Engineer: This site on MxaD protein is mostly β-sheet, with aromatic rings, small hydroxyl groups and both kinds of charge close together. How does a helical minibinder cover it without stranding polar groups away from water?

Target: MIDRRQFVRVTLAAAGLATAGLAAVPARAHGPTPQKIAETIRIAAPPDAVWKLVGDFGAIAVWHPGVSACRVSNGNMPGSERDIELEKGELRESLDEYDAKAMLIAWRLAKENVEIFPVSFYSASLQIRPAEGGSEVEWTARFYRGDTGNFPSETLDDQAAIAAMTNFYRTGLDGLKAAAEGKK

Starting binder: MIEELLEEYLRKVKDPKYSDEELEKRLKEVQEEMERGGHSDEVLRMLNQAWMALYRRIQRSKR

The two are predicted to dock like this:
């Protein structure tokens, strides 16, 4: 009993409105709406060939056409940071998890630059699985708009963030497919 | 503080004893807290990290 009730109380006490948390406190009454994307692609190449590209944290510029350069501080070790150069400026990301056996890499935005990429932060995961004829790659993120206030401008609102994240992920997955299949 | 509890929760997410059902229940709970609103940016970052950690763990266990 105590573990179930303790967890619920901790979560509800953290929200400060426990008795009416499901009914009385609208999730979006204050602050930004939590966003999510999950983009997938099928690649006609074996998983290890795809992992050679995406499983190097410092090598994103090799496969992602929207990234012109990348500098990395500590290879594939968790806590490693990469500076990725986009068309309009730079973002910094930090590696959270690297699991070569699962072919999974996960990171977060460490330093936002909302003027060039209208997202205040994101947490992201990319995983490769075997699939008929090759591989399936899933790139998932949770994120918030660039202006986390209640009245964001159109350049920093939810739709701007969704469009930027979706375009960045689709562009990257298309590039990864082309690179892995030898069709650059 | 919610931040301290979330940090403890993130550590517990790595505990191998959680079943798939428990992980999915906890993912739903984190999602509901994210949607509740009223959190500082630091708390929002931690909720994102917790959600993604649970998500990755769930995706592994489905193999």
């Amino acid at each position: 009993m105590i573990d179930r009730r303790q967890f619920v109380r901790v979560t509800l006490a953290a929200a400060g409105l426990a008795t009416a948390g499901l009914a009385a406190v609208p999730a979006r009454a204050h602050g930004p709406t939590p966003q999510k994307i999950a983009e997938t692609i099928r690649i006609a190449a074996p998983p290890d060939a795809v992992w050679k590209l995406v499983g190097d944290f410092g090598a994103i510029a090799v496969w992602h056409p929207g990234v012109s350069a990348c500098r990395v501080s500590n290879g594939n070790m968790p806590g490693s940071e990469r500076d990725i150069e986009l068309e309009k400026g730079e973002l910094r990301e930090s590696l959270d998890e690297y699991d070569a056996k699962a072919m999974l890499i996960a990171w977060r935005l460490a330093k936002e630059n909302v003027e060039i990429f209208p997202v205040s932060f994101y947490s992201a995961s990319l995983q490769i699985r075997p699939a008929e004829g090759g591989s399936e790659v899933e790139w998932t993120a949770r994120f918030y708009r660039g202006d986390t206030g209640n009245f964001p401008s159109e350049t920093l609102d939810d739709q701007a963030a969704i469009a930027a994240m979706t375009n960045f992920y689709r562009t990257g997955l298309d590039g990864l497919k082309a690179a892995a299949e030898g069709k650059k | 503080m919610i931040e301290e509890l979330l940090e403890e929760y993130l550590r517990k997410v790595k505990d191998p004893k959680y079943s798939d059902e428990e992980l999915e229940k906890r993912l739903k709970e984190v999602q509901e807290e994210m949607e509740r609103g009223g959190h500082s940016d630091e708390v929002l970052r931690m909720l994102n990290q917790a959600w993604m950690a649970l998500y990755r763990r769930i995706q592994r266990s489905k193999r």

Analyst: We can compare each mutant with the template, the best design so far. All structures and outcomes here are model predictions, untested by experiment. Mutated residues are the binder's, and the partners they touch are the target's.

Engineer: Tyr55, in the third helix, hydrogen-bonds to Glu138 and rests on Thr140. Is binding up, down or flat after Tyr55→Asp?

Analyst: Down, the model predicts. Asp55 forms salt bridges with Lys36 and Arg142, but the binder shifts, and its Gln31 and Met34 lose Arg142. The new bridges may not repay the lost contacts in this setting.

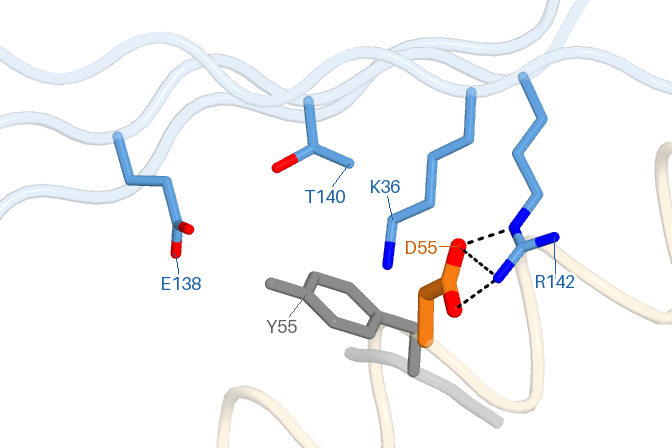
Tyr55→Asp beside target Lys36, Glu138, Thr140 and Arg142, with old side chains gray, new ones orange and target residues blue. Here and below, any dashes link polar atoms that lie close in one sampled model; some don't hold up in repeat predictions, and the text doesn't count them.

Engineer: In the second helix, Gln31 hydrogen-bonds to Arg142 and Glu33 has no steady partner; in the third, Leu44 lies against Pro32, Phe121 and Tyr144. Is binding lower or higher after Gln31→Tyr + Glu33→Tyr + Leu44→Ile?

Analyst: Predicted to be much lower. No reliable complex emerges, so I can't assign blame among the mutations.

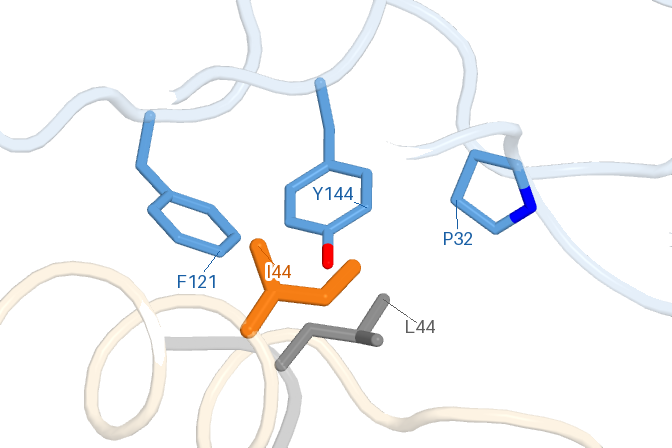
Leu44→Ile laid onto the template's pose, near target Pro32, Phe121 and Tyr144.

Engineer: Gly38, in a loop, makes a backbone hydrogen bond with His30. Is Gly38→Pro worth synthesizing for tighter binding?

Analyst: Probably not; predicted binding looks unchanged. The binder shifts and Pro38 touches Ala29 instead, so that hydrogen bond seems dispensable.

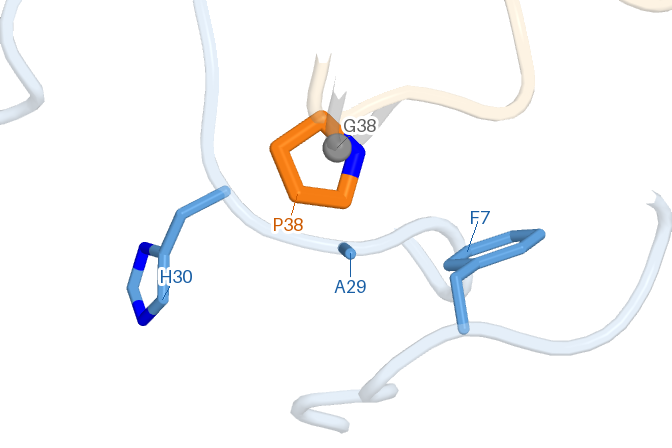
Gly38→Pro near target Phe7, Ala29 and His30.

Engineer: Ile2 has no steady contact, while Arg60 pairs with Glu97 and Asp99 and touches Ala102. Up, down or flat after Ile2→Val + Arg60→Phe?

Analyst: Down, by prediction. Phe60 keeps Ala102 but cannot pair with the acids. Since Val2 also has no partner, the lost salt bridges are the likelier cause.

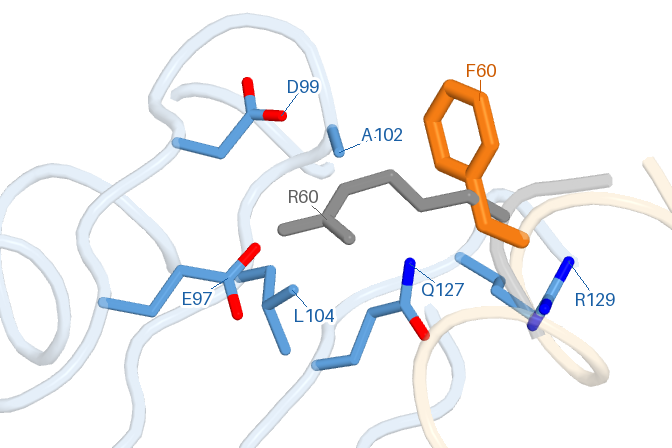
Arg60→Phe near target Glu97, Asp99 and Ala102.

Engineer: Asn48 hydrogen-bonds to the Arg142 backbone and touches Tyr144. Met52 spreads over Ser123 to Ser125 and Thr140 to Arg142, and terminal Arg63 sits against the like-charged Arg129. Lower or higher after Asn48→Val + Met52→Asn + Arg63→Gln?

Analyst: Far lower, as modelled. The binder finds no dependable placement, leaving no contacts to explain why.

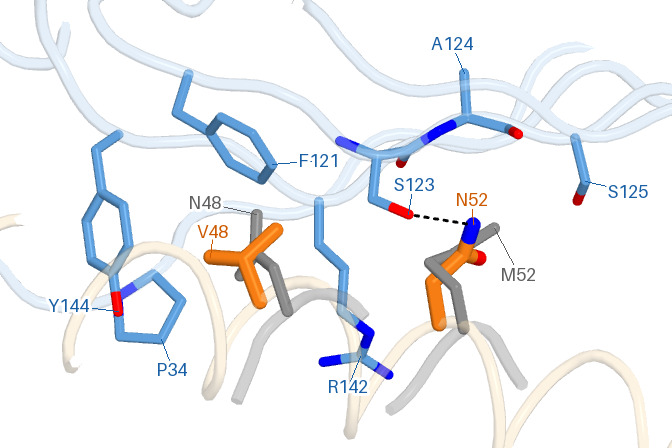
Met52→Asn and Asn48→Val near target Phe121, Ser123, Arg142 and Tyr144.

Engineer: Leu5, in the first helix, has no steady partner, and Asn48 and Met52 sit as before. Is Leu5→Glu + Asn48→Val + Met52→Ser worth making?

Analyst: Yes, the predicted gain is large, and this becomes the template. In a shifted pose, Val48 nestles among Phe121, Ser123, Arg142 and Tyr144, while Ser52 hydrogen-bonds to Ser123. Glu5 finds no partner. Small side chains may let the helix seat better, though no mutation is isolated. The previous mutant also had Val48, so its neighbors probably matter.

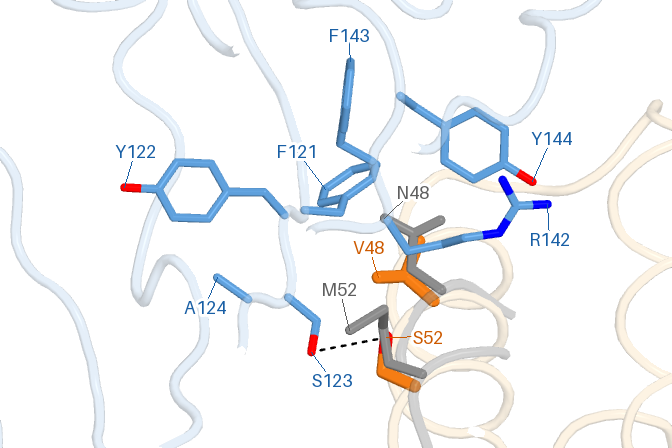
Asn48→Val and Met52→Ser near target Phe121, Ser123, Arg142 and Tyr144.

Engineer: With Val48 in that partly aromatic patch, which way does binding go after Val48→Thr?

Analyst: Down, in the prediction. Thr48 hydrogen-bonds to Tyr144 but loses Ser123 as the binder moves. The side chains are similar in shape, so this spot probably prefers a methyl to a hydroxyl.

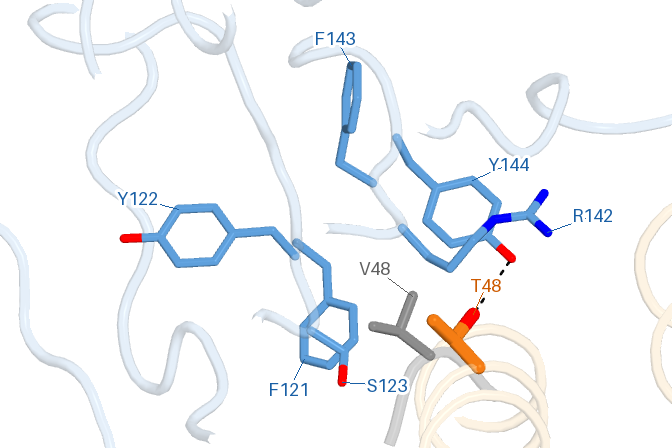
Val48→Thr near target Phe121, Ser123, Arg142 and Tyr144.

Engineer: Arg45 pairs with Glu112 and touches Phe121; Trp51 leans on Lys36 and Arg142. Lower or higher after Arg45→Val + Trp51→Asp?

Analyst: Lower, according to the model. Val45 keeps only Phe121. Asp51 pairs with Arg142, but the binder's Gln31 and Met34 lose that arginine. Giving up the broad indole or the Glu112 bridge could each be responsible.

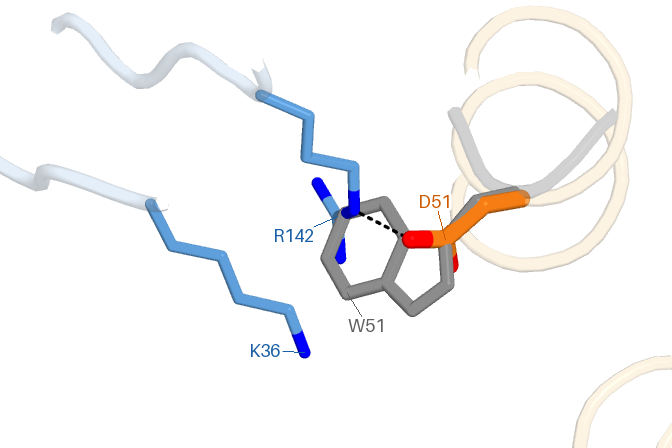
Trp51→Asp beside target Lys36 and Arg142.

Engineer: In this template Tyr55 touches only Lys36, and Arg63 has no steady partner. Is Tyr55→Asp + Arg63→Gln worth synthesizing?

Analyst: Likely so: predicted binding improves, and both mutations carry forward. Asp55 pairs with Arg142, and Gln63 hydrogen-bonds to the Ala102 backbone. Asp55 alone hurt earlier, but here the tyrosine had already lost Glu138 and Thr140, so replacing it may cost less. Gln63 could also account for the gain.

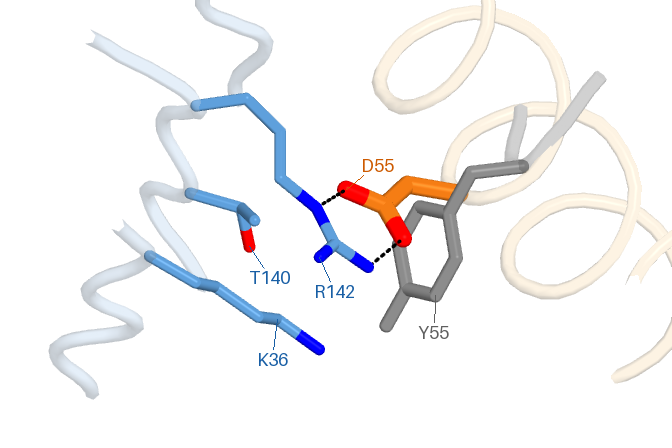
Tyr55→Asp near target Lys36, Thr140 and Arg142.

Engineer: Gln31 now rests on Pro34, and Trp51 on Arg142. Up, down or flat after Gln31→Val + Trp51→Gln?

Analyst: The prediction is down. Val31 only grazes Pro34, while Gln51 still meets Arg142. Both mutants lacking Trp51 fall behind, suggesting that its ring suits the arginine, though each carries another mutation.

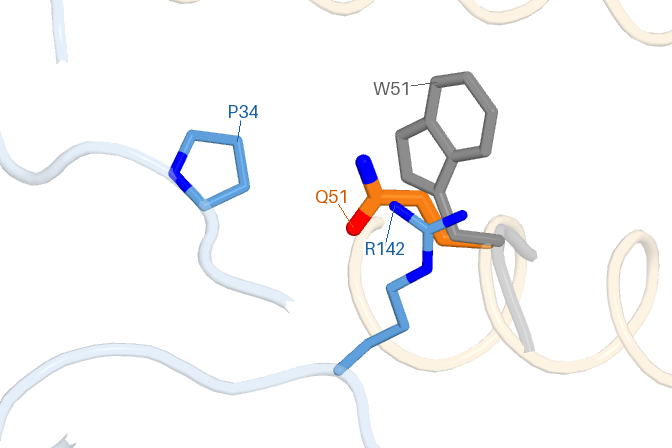
Trp51→Gln beside target Pro34 and Arg142.

Engineer: Leu44 contacts Pro32, Phe121, Tyr144 and Thr148, and Arg45 touches Phe121. Lower or higher after Leu44→Lys + Arg45→Glu?

Analyst: Expected to be lower. Glu45 gains a salt bridge with Arg108, but Lys44 loses Pro32, and the binder's Val48 slips off Phe121 and Phe143. A charge at 44 may disturb this nonpolar cluster.

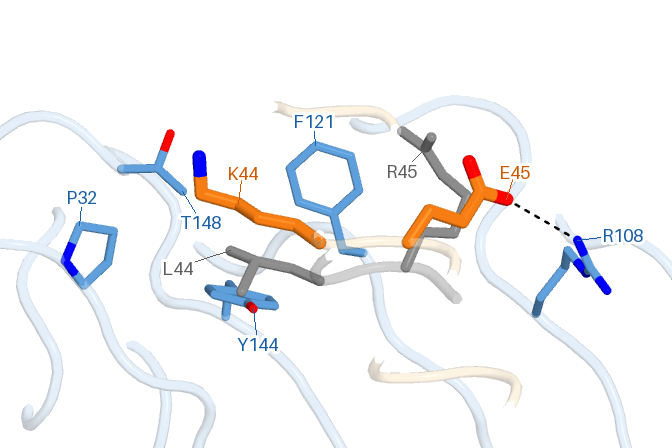
Leu44→Lys and Arg45→Glu, with the old binder laid onto the new pose, near target Pro32, Arg108, Phe121 and Tyr144.

Engineer: Tyr9, in the first helix, has no steady target contact in this template. Is Tyr9→Phe worth making?

Analyst: Probably not, as computed binding is about the same. Phe9 has no partner either, so the hydroxyl seems unimportant. The binder's Lys62 loses its bridge to Glu138 without evident cost.

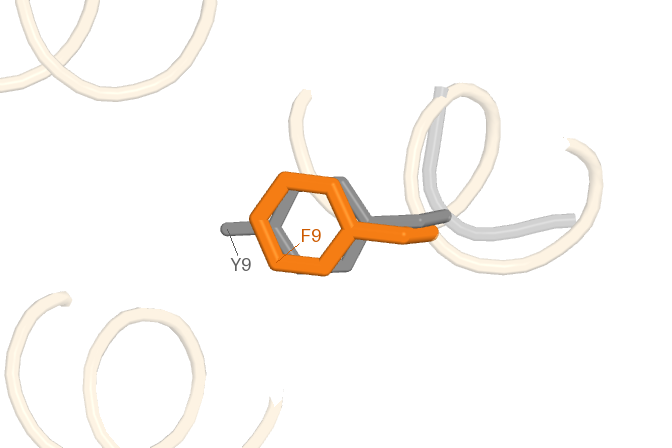
Tyr9→Phe, with no target residue close enough to draw.

Engineer: Asp41 touches Phe121, Asp55 pairs with Arg142, and Gln63 bonds to the Ala102 backbone. Up, down or flat after Asp41→Phe + Asp55→Trp + Gln63→Lys?

Analyst: Sharply down, the model says. Phe41 reaches Ser120, Phe121, Tyr144 and Thr148, but Trp55 merely brushes the target and Lys63 has no steady partner. The lost salt bridge and hydrogen bond plausibly outweigh the added packing, though the effects can't be separated.

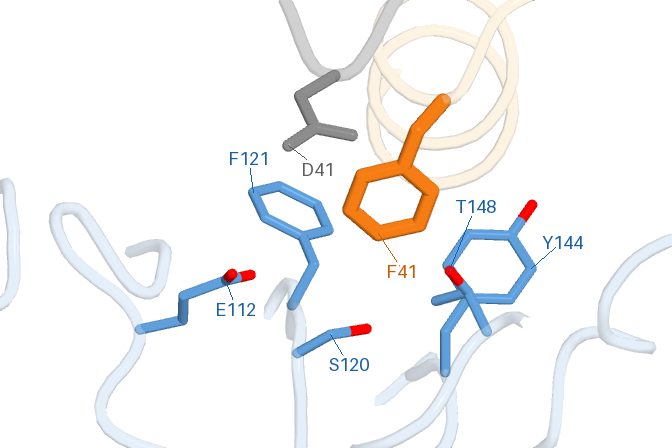
Asp41→Phe near target Ser120, Phe121, Tyr144 and Thr148.

Engineer: Gln59, late in the third helix, hydrogen-bonds to Ser125 and Thr140. Lower or higher after Gln59→Met?

Analyst: Higher, as predicted, and this is the new template. Met59 lies along Ser125, Leu126, Gln127 and Glu138. The binder's Arg56 now bonds to Ser125, and its Ser52 to the Ser123 backbone. A flexible nonpolar chain probably covers these strands better while freeing Ser125 for another partner.

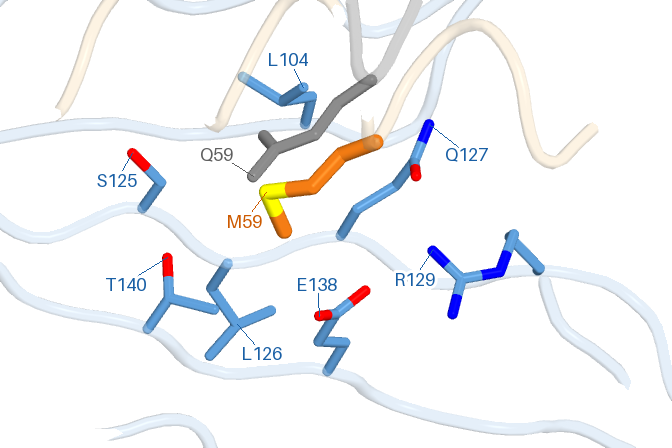
Gln59→Met near target Ser125, Leu126, Gln127, Glu138 and Thr140.

Engineer: Arg45 still touches Phe121. Is Arg45→Phe worth synthesizing?

Analyst: Probably not; modelled binding is essentially unchanged, so Arg45 stays. Phe45 touches both Phe121 and Tyr144, but perhaps does little more than the arginine's long chain did.

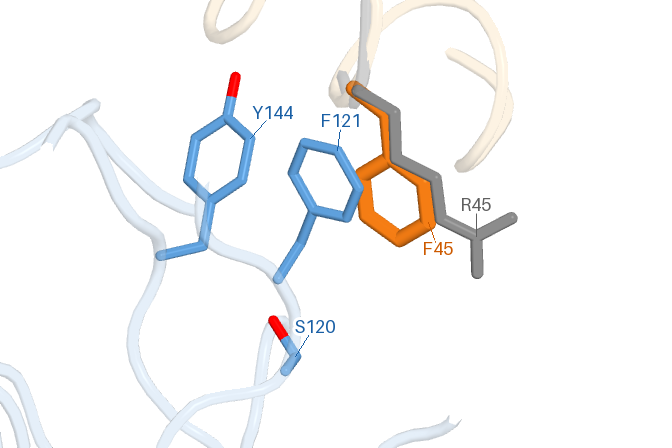
Arg45→Phe near target Ser120, Phe121 and Tyr144.

Engineer: Which design comes out best?

Analyst: The one carrying Leu5→Glu + Asn48→Val + Met52→Ser + Tyr55→Asp + Gln59→Met + Arg63→Gln. It is predicted to bind far better than the start, with a confidently modelled interface.

Final binder: MIEEELEEYLRKVKDPKYSDEELEKRLKEVQEEMERGGHSDEVLRMLVQAWSALDRRIMRSKQ

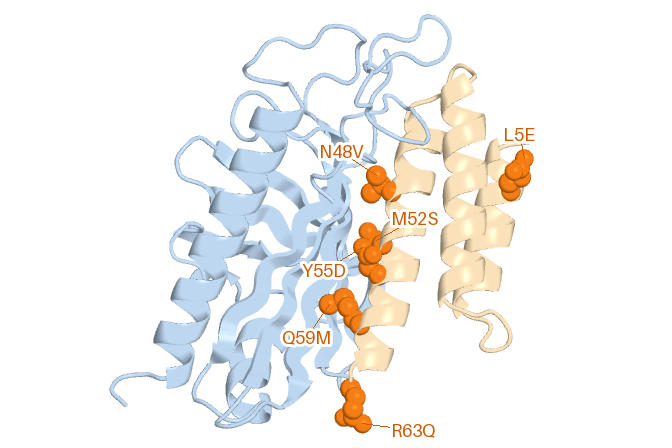
The final complex, target pale blue and binder pale orange, with side chains that differ from the start as orange spheres.

Engineer: So what does this target want?

Analyst: The predictions favor a third helix matched to each patch of the sheet. Nonpolar Leu44 and Val48 cover the area around target Tyr144, and Trp51 lies against Pro34 and Arg142. Small Ser52 bonds to Ser123, and Met59 covers Ser125 to Gln127. Arg56 and Arg60 meet the acidic patch of Glu97 and Asp99. Asp55 pairs with Lys36 and Arg142, but appears in an improved design only with Val48, Ser52 and Gln63. Binder positions 9, 38 and 45 tolerate some change.

The predictions argue against a hydroxyl at 48 and, less certainly because the mutations came in groups, against a charge at 44, asparagine at 52, tryptophan at 55, or losing Trp51 or Arg60. They also caution against trading nonpolar packing for a salt bridge without checking what the rest of the binder loses.